A phenylalanine on a target helix, flanked by an aspartate and a glutamine, is the landmark of this site on 5-formyltetrahydrofolate cyclo-ligase from Eubacteriales. The site also takes in nonpolar strand residues, a glycine-rich loop carrying a tyrosine, and several acidic loop residues. All structures and binding outcomes described here come from computation rather than measurement.

Target sequence: MFISSKVYEDAGTVCCYASFGSEVPTEEIIEESLRRGKCAAVPKVTGKQKMKFALIHSMADLKAGFHGIPEPESWCREIPKCGSKLLVIVPGVVFDRAGNRIGYGGGYYDSYLKQADCIKVGVAFDFQCVEQIVPEVHDVPVDYIITEKEMITCRQACQEIR

Starting binder: MSAAERRAQRNADFGREYVAAMLALGDPSPETIAEGLERYMRETGVTPLELARAFGGLPRTPITDLMHEFIREQLRRERAAQ

The predicted pose of the binder on its target:
């Protein structure tokens, strides 16, 4: 479904978290991206409210990291926040159909996305989608949301089409 | 401050205090964490969305991860009740 979308097909680099616990599973997205010859990158915490994405060539490039969350090994190259066809998979506790989200705390994704030039794709189970979230001043909305039931195009993505 | 802003501040204050209390217990079980959150929701009427907003401002830790799991379960229950 998502991996057959034009949004995914057009992406040259897919930045995707390695799922942990009850998060939406992401291994298939990472592995399919590698199989298609896309660059795949996984987040790594680099400081307080700071993270970067680093390239991996297989799931074997991941180790247990910050609080047991899988992270790229130290030798994995970091990617720039700007680049042709950069796509970022964004986790969250709650989303709404406008692309607003509430994350797992710390503000890591909002801080990263504020400075990045990328397509932002939220992944969630359908039950995590609510009617309305009131955005805060530093929140960065996503462009699309993928659930097990649908792919939602959020308002910002539609407005860029002429 | 509006009533909504005061409510949001109380929930944020609760979140910080709750994390501190759970750290003092050492290694609290998911059930222990859930019990306290259930009590807070019962006593105050706060919604899972309001808790998500309050807890989204906290540093991410193993304790806050369990608190977010509680919120996700509450959201699942709300959806199932629709």

The binder meets the target with its third and fourth helices and the loop between them. Helix 3 lies against target I102 and reaches the acids E136 and D139. The loop touches target G106, Y104 and E23, and helix 4 runs from target H67 past S22 and V93 to the phenylalanine, F127.

Step 1 makes two swaps in helix 4, P62→L and R79→V, and the result is a large predicted loss. In the start, binder P62 rests on target H67, while R79 forms a salt bridge with target D126, lies against F127 and hydrogen-bonds to the backbone of D126 and C129. Valine cannot supply those polar contacts, and replacing proline may alter the start of the helix. The variant has no reliable placement on the target, and the two effects cannot be separated.

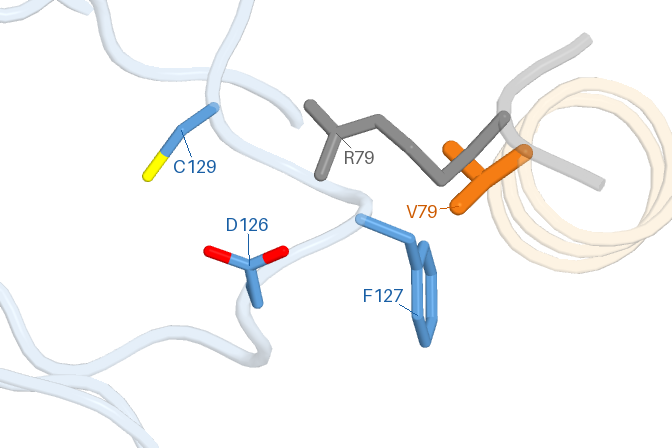
Binder swap R79→V beside target D126, F127 and C129, with the old side chain in gray, the new one in orange and target residues in blue. Dashes in these pictures mark polar contacts in a single prediction; the text goes by what most predictions agree on, which may be fewer bonds.

Step 2 pairs L49→Q with R53→K in helix 3 and also brings a large predicted loss. Binder L49 only grazes the target around V94 and I102. R53, however, lies on target I102, forms salt bridges with E136 and D139, and hydrogen-bonds to the V134 backbone. Lysine keeps the charge but lacks the broad guanidinium group that can serve several partners at once. That is a plausible cause, though the polar glutamine may contribute, and the model finds no dependable pose to inspect.

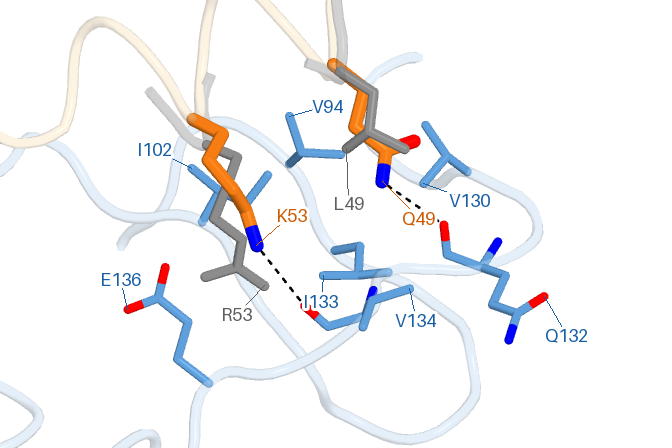
Binder swaps R53→K and L49→Q, with target residues including V94, I102, V134 and E136.

In step 3, the loop swap R60→M gives a large predicted loss. Arginine pairs with target E23 and leans on Y104. Methionine keeps the Y104 contact and adds target F20 and I69, but cannot form the salt bridge. Binder L58 and H68 also lose their hydrogen bonds to the target backbone, and P62 leaves target H67. Extra nonpolar contact appears to be poor compensation for these interactions.

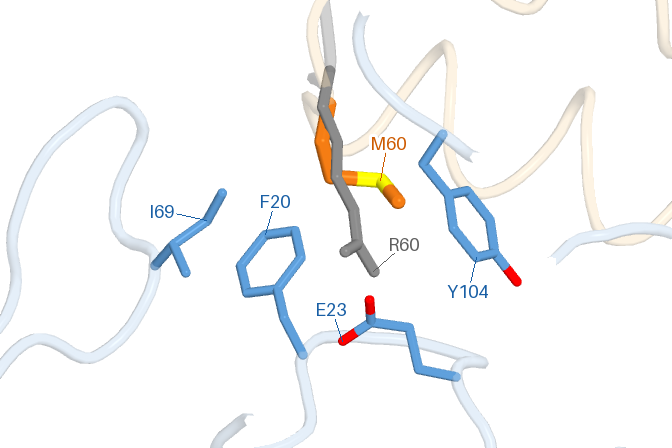
Binder swap R60→M near target F20, E23, I69 and Y104, with the old binder laid onto the new pose.

Step 4 tries L58→T in the same loop, and a large predicted loss follows. The backbone of binder L58 hydrogen-bonds to that of target G106, whereas threonine only skims the glycine-rich loop. The binder shifts, and its H68 and R72 lose their bonds to the backbone of target Y104 and S22. Threonine branches close to the main chain, so it may favor a loop shape that spoils the pairing.

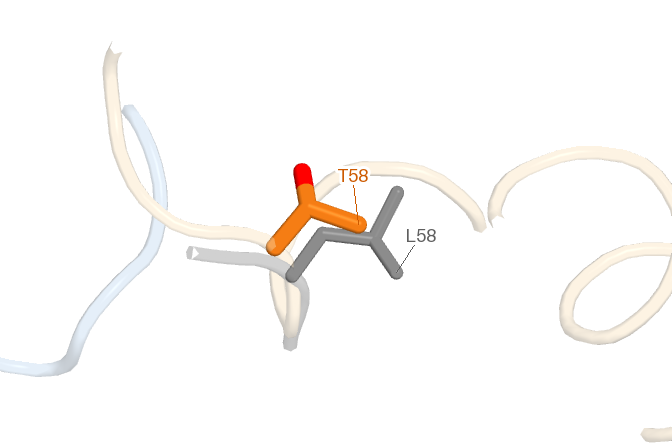
Binder swap L58→T, with no target residue near enough to be drawn.

Step 5, R76→A in helix 4, comes out as a large predicted loss. Both side chains touch target F127, although alanine has far less surface to offer the ring. Binder G56 gains a backbone bond to target G105 and R72 reaches target Q128, but R60 comes off target Y104, and binder H68 and E69 lose hydrogen bonds. The long arginine may help seat the whole helix.

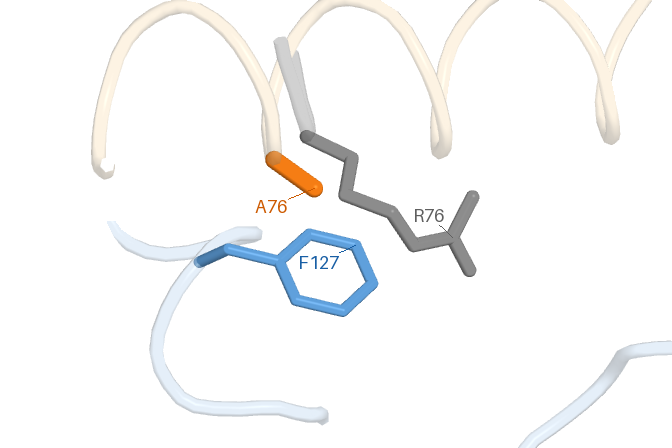
Binder swap R76→A beside target F127.

Step 6 introduces G56→S in helix 3 and yields a predicted gain. Glycine sits loosely by target I102 and the glycine-rich loop, while serine makes a backbone-to-backbone hydrogen bond with target G106. Binder L49 also settles onto target V94. Since the new bond uses the main chain, serine probably helps by restricting a flexible position to a suitable shape. S56 is carried forward in the working design, the best variant so far.

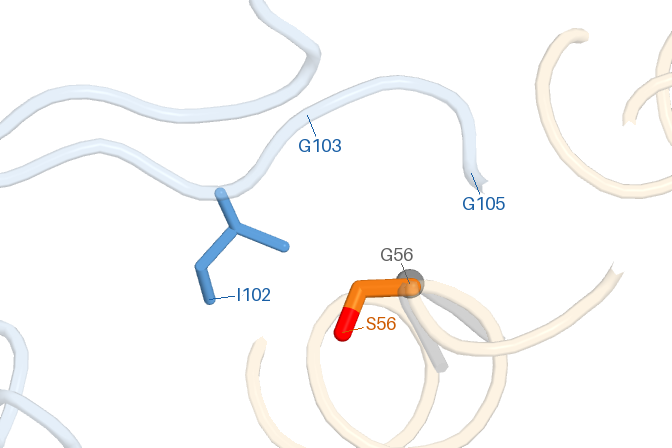
Binder swap G56→S beside target I102, G103 and G105.

With R72→Q in helix 4, step 7 produces a large predicted loss. Arginine lies against target S22 and F127 and hydrogen-bonds to the S22 backbone. Glutamine stays on F127 but bonds to target Y104 instead. A polar amide may be a poor fit beside these aromatic rings, although the exchange of contacts does not readily explain so large an effect.

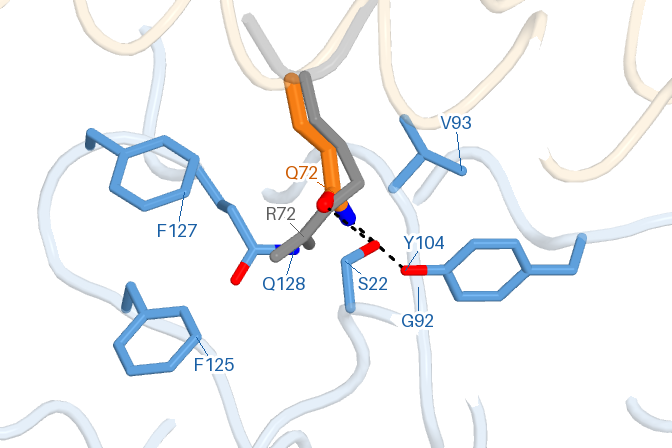
Binder swap R72→Q among target residues including S22, V93, Y104 and F127.

Step 8 makes the swap R79→K, and predicted binding is essentially unchanged. In the working design, arginine forms a salt bridge with target D126 and rests against D126 and F127, and lysine does the same. A positive charge on a long, flexible chain seems sufficient here. The working design keeps R79.

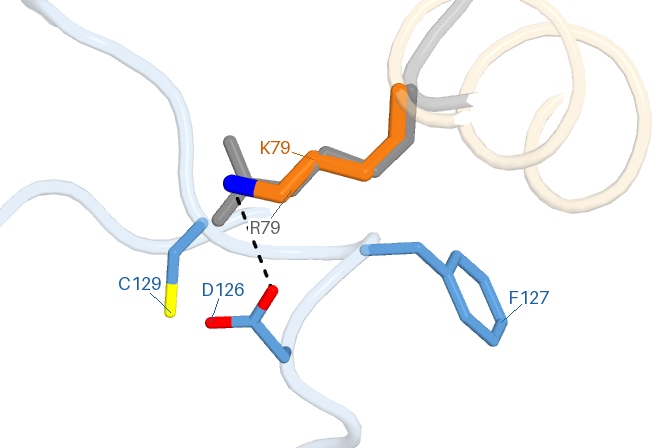
Binder swap R79→K beside target D126, F127 and C129.

Step 9 combines L49→I with R76→E, for a predicted loss. Leucine touches target V94 and V130, whereas isoleucine retains only V130. Glutamate still lies on target F127, but binder R72 loses its contact with that ring. A negative charge may be unwelcome near target D126, though neither swap is tested alone.

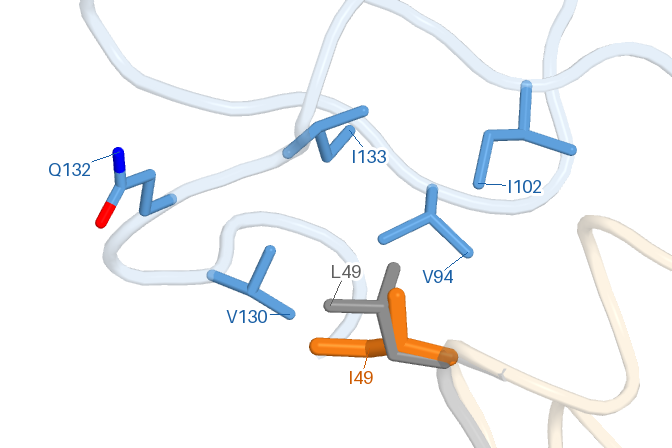
Binder swap L49→I with target V94, I102, V130, Q132 and I133.

Step 10 tests R76→I, which registers a predicted loss. Isoleucine keeps the contact with target F127, while binder L75 takes over from L49 against target V94. Alanine, glutamate and isoleucine all touch the ring from this position, so contact alone does not account for the preference. Arginine's reach, or its positive charge beside an aromatic ring, may be what matters.

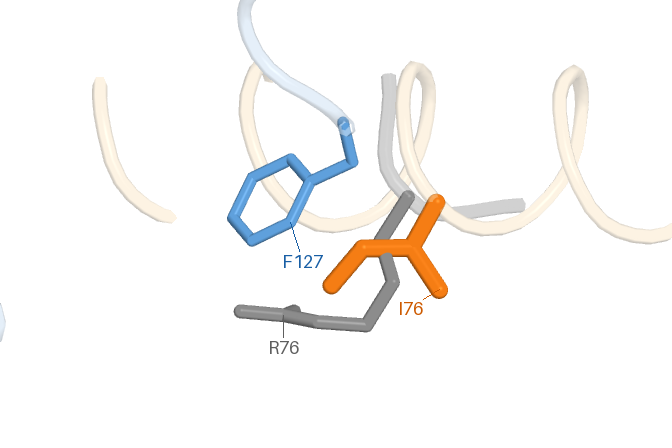
Binder swap R76→I beside target F127.

In step 11, I71→L in helix 4 leads to a predicted loss. Isoleucine sits against target V93, which leucine hardly reaches. Binder L75 again replaces L49 on target V94, and R72 loses its hydrogen bond to the target S22 backbone. The two side chains have the same size, so the position of the branch probably decides the fit.

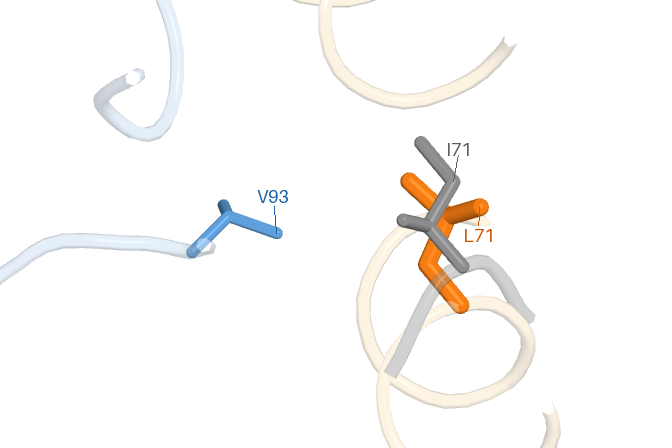
Binder swap I71→L beside target V93.

Step 12 applies S56→T and R72→D together, and the predicted loss is large. In the working design, S56 bonds to target G106 and R72 spans target S22 and F127. The variant cannot be placed with confidence, so its contacts are unknown. Threonine could crowd the glycine-rich loop, and aspartate would bring a short, charged group to a largely nonpolar patch. Either or both could be responsible.

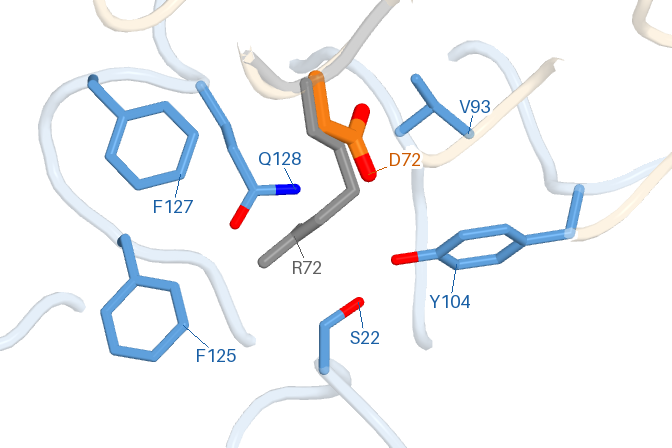
Binder swap R72→D near target S22, V93, Y104 and F127, with the variant laid onto the earlier design's pose.

Step 13 makes the swap R72→L, and the outcome is a predicted gain. Leucine gives up arginine's contact and hydrogen bond with target S22, keeps F127, and adds V93 and Q128. Set beside the glutamine result, this suggests that nonpolar packing suits the position better than a hydrogen bond does. Arginine may have served partly through the hydrocarbon stretch of its side chain. L72 joins S56 in the working design.

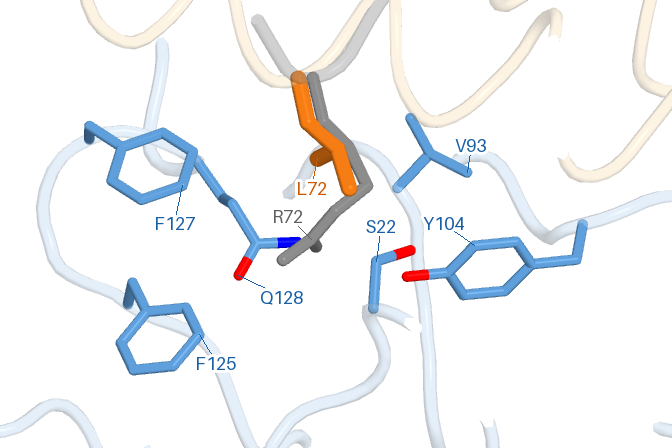
Binder swap R72→L among target residues including S22, V93, F127 and Q128.

Step 14 reverses a charge in helix 4 with E69→R and leaves the prediction about level. Binder E69 hydrogen-bonds to target S22 in the start, but in the working design it only brushes that residue, as does arginine. Binder R60 gains some packing against target E23 without evident benefit. Position 69 appears peripheral in this design, and E69 stays.

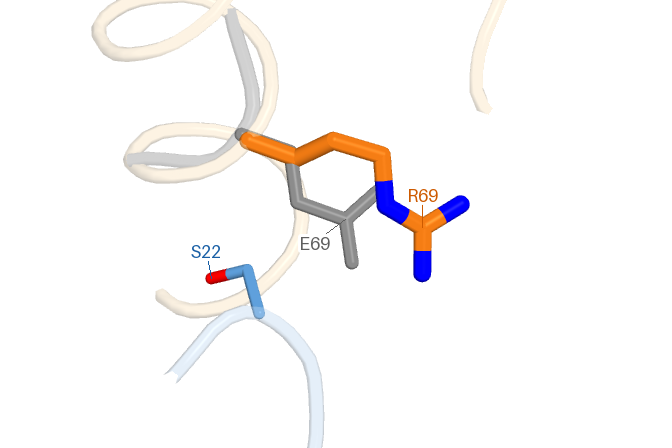
Binder swap E69→R beside target S22.

Step 15 brings L72→Q together with R76→N, at a large predicted loss. Binder L72 covers target V93, F127 and Q128, and R76 also lies on F127. With two polar amides in their place, the model gives no trustworthy arrangement of the complex. This agrees with the earlier single swaps at both positions, although the share due to each is unknown.

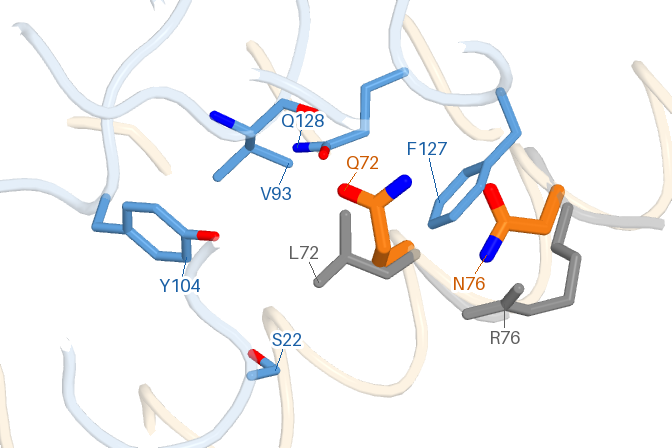
Binder swaps L72→Q and R76→N near target V93, F127 and Q128, with the variant laid onto the earlier design's pose.

Step 16 shortens two side chains with V46→A and L49→V, giving a predicted gain. Binder position 46, in the loop before helix 3, has no consistent target contact as either residue. At position 49, valine keeps target V130 and lets go of V94. The contacts do not explain the gain. Smaller side chains might let helix 3 settle more comfortably, but neither swap can be credited alone. Both enter the working design.

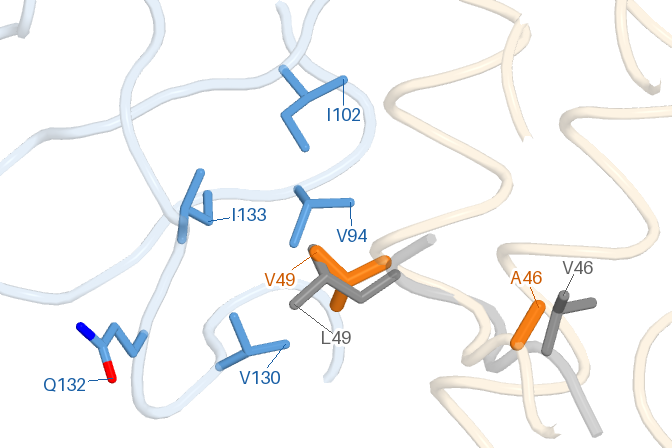
Binder swaps L49→V and V46→A, with target V94, I102, V130, Q132 and I133.

Step 17, T61→S in the loop before helix 4, makes no appreciable difference to predicted binding. Either residue has only a glancing contact with target H67, so threonine's methyl group seems to add little. Binder H68 loses its hydrogen bond to the target Y104 backbone, which suggests that this bond alone does not explain the earlier losses in which it disappears. T61 is retained.

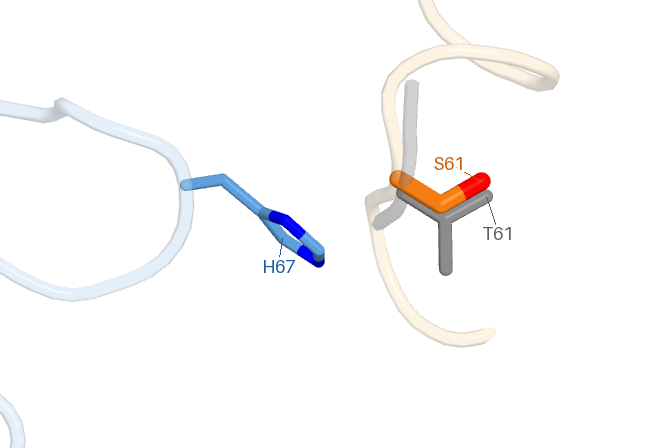
Binder swap T61→S beside target H67.

The best design overall is the one from step 16, carrying V46→A, L49→V, G56→S and R72→L. It shows a large predicted gain over the start, and its interface is modelled with confidence.

Final binder: MSAAERRAQRNADFGREYVAAMLALGDPSPETIAEGLERYMRETGATPVELARAFSGLPRTPITDLMHEFILEQLRRERAAQ

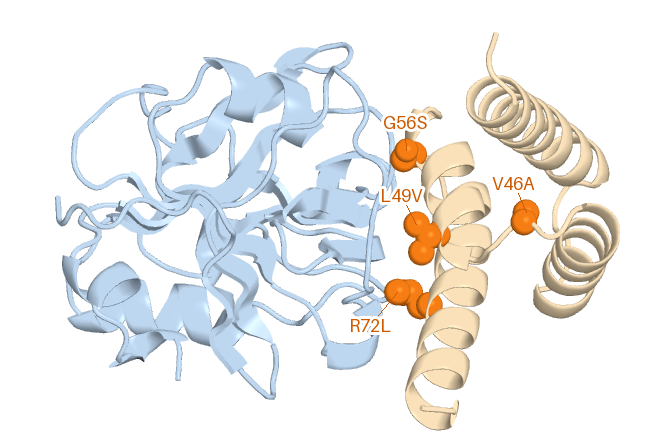
The whole final complex, with the target in pale blue, the binder in pale orange and the side chains that differ from the start as orange spheres.

The predictions favor a binder that surrounds target F127 with three side chains from helix 4: leucine at 72, arginine at 76, and arginine or lysine at 79, where the charge pairs with target D126. Earlier in that helix, isoleucine is preferred to leucine at 71, near target V93. Binder H68 lies on target V93 and Y104, and P62 on target H67, though neither is varied by itself.

Along helix 3 and the loop, the favored design pairs its backbone with target G106 through S56 and L58. It sets arginines against the target's acids, R53 with E136 and D139, and R60 with E23. Small nonpolar residues complete this face, with A52 on target I102 and V49 on target V130, the latter supported only in combination with A46. Binder positions 61 and 69 tolerate the swaps tried.

The predictions argue against threonine at binder position 58, methionine in place of the charge at 60, glutamine at 72, and shorter nonpolar residues at 76. They also disfavor the paired swaps that remove R53 or the positive charge at 79. Even similar residues are not reliably interchangeable here, so the shape and reach of a side chain deserve as much attention as its chemical class.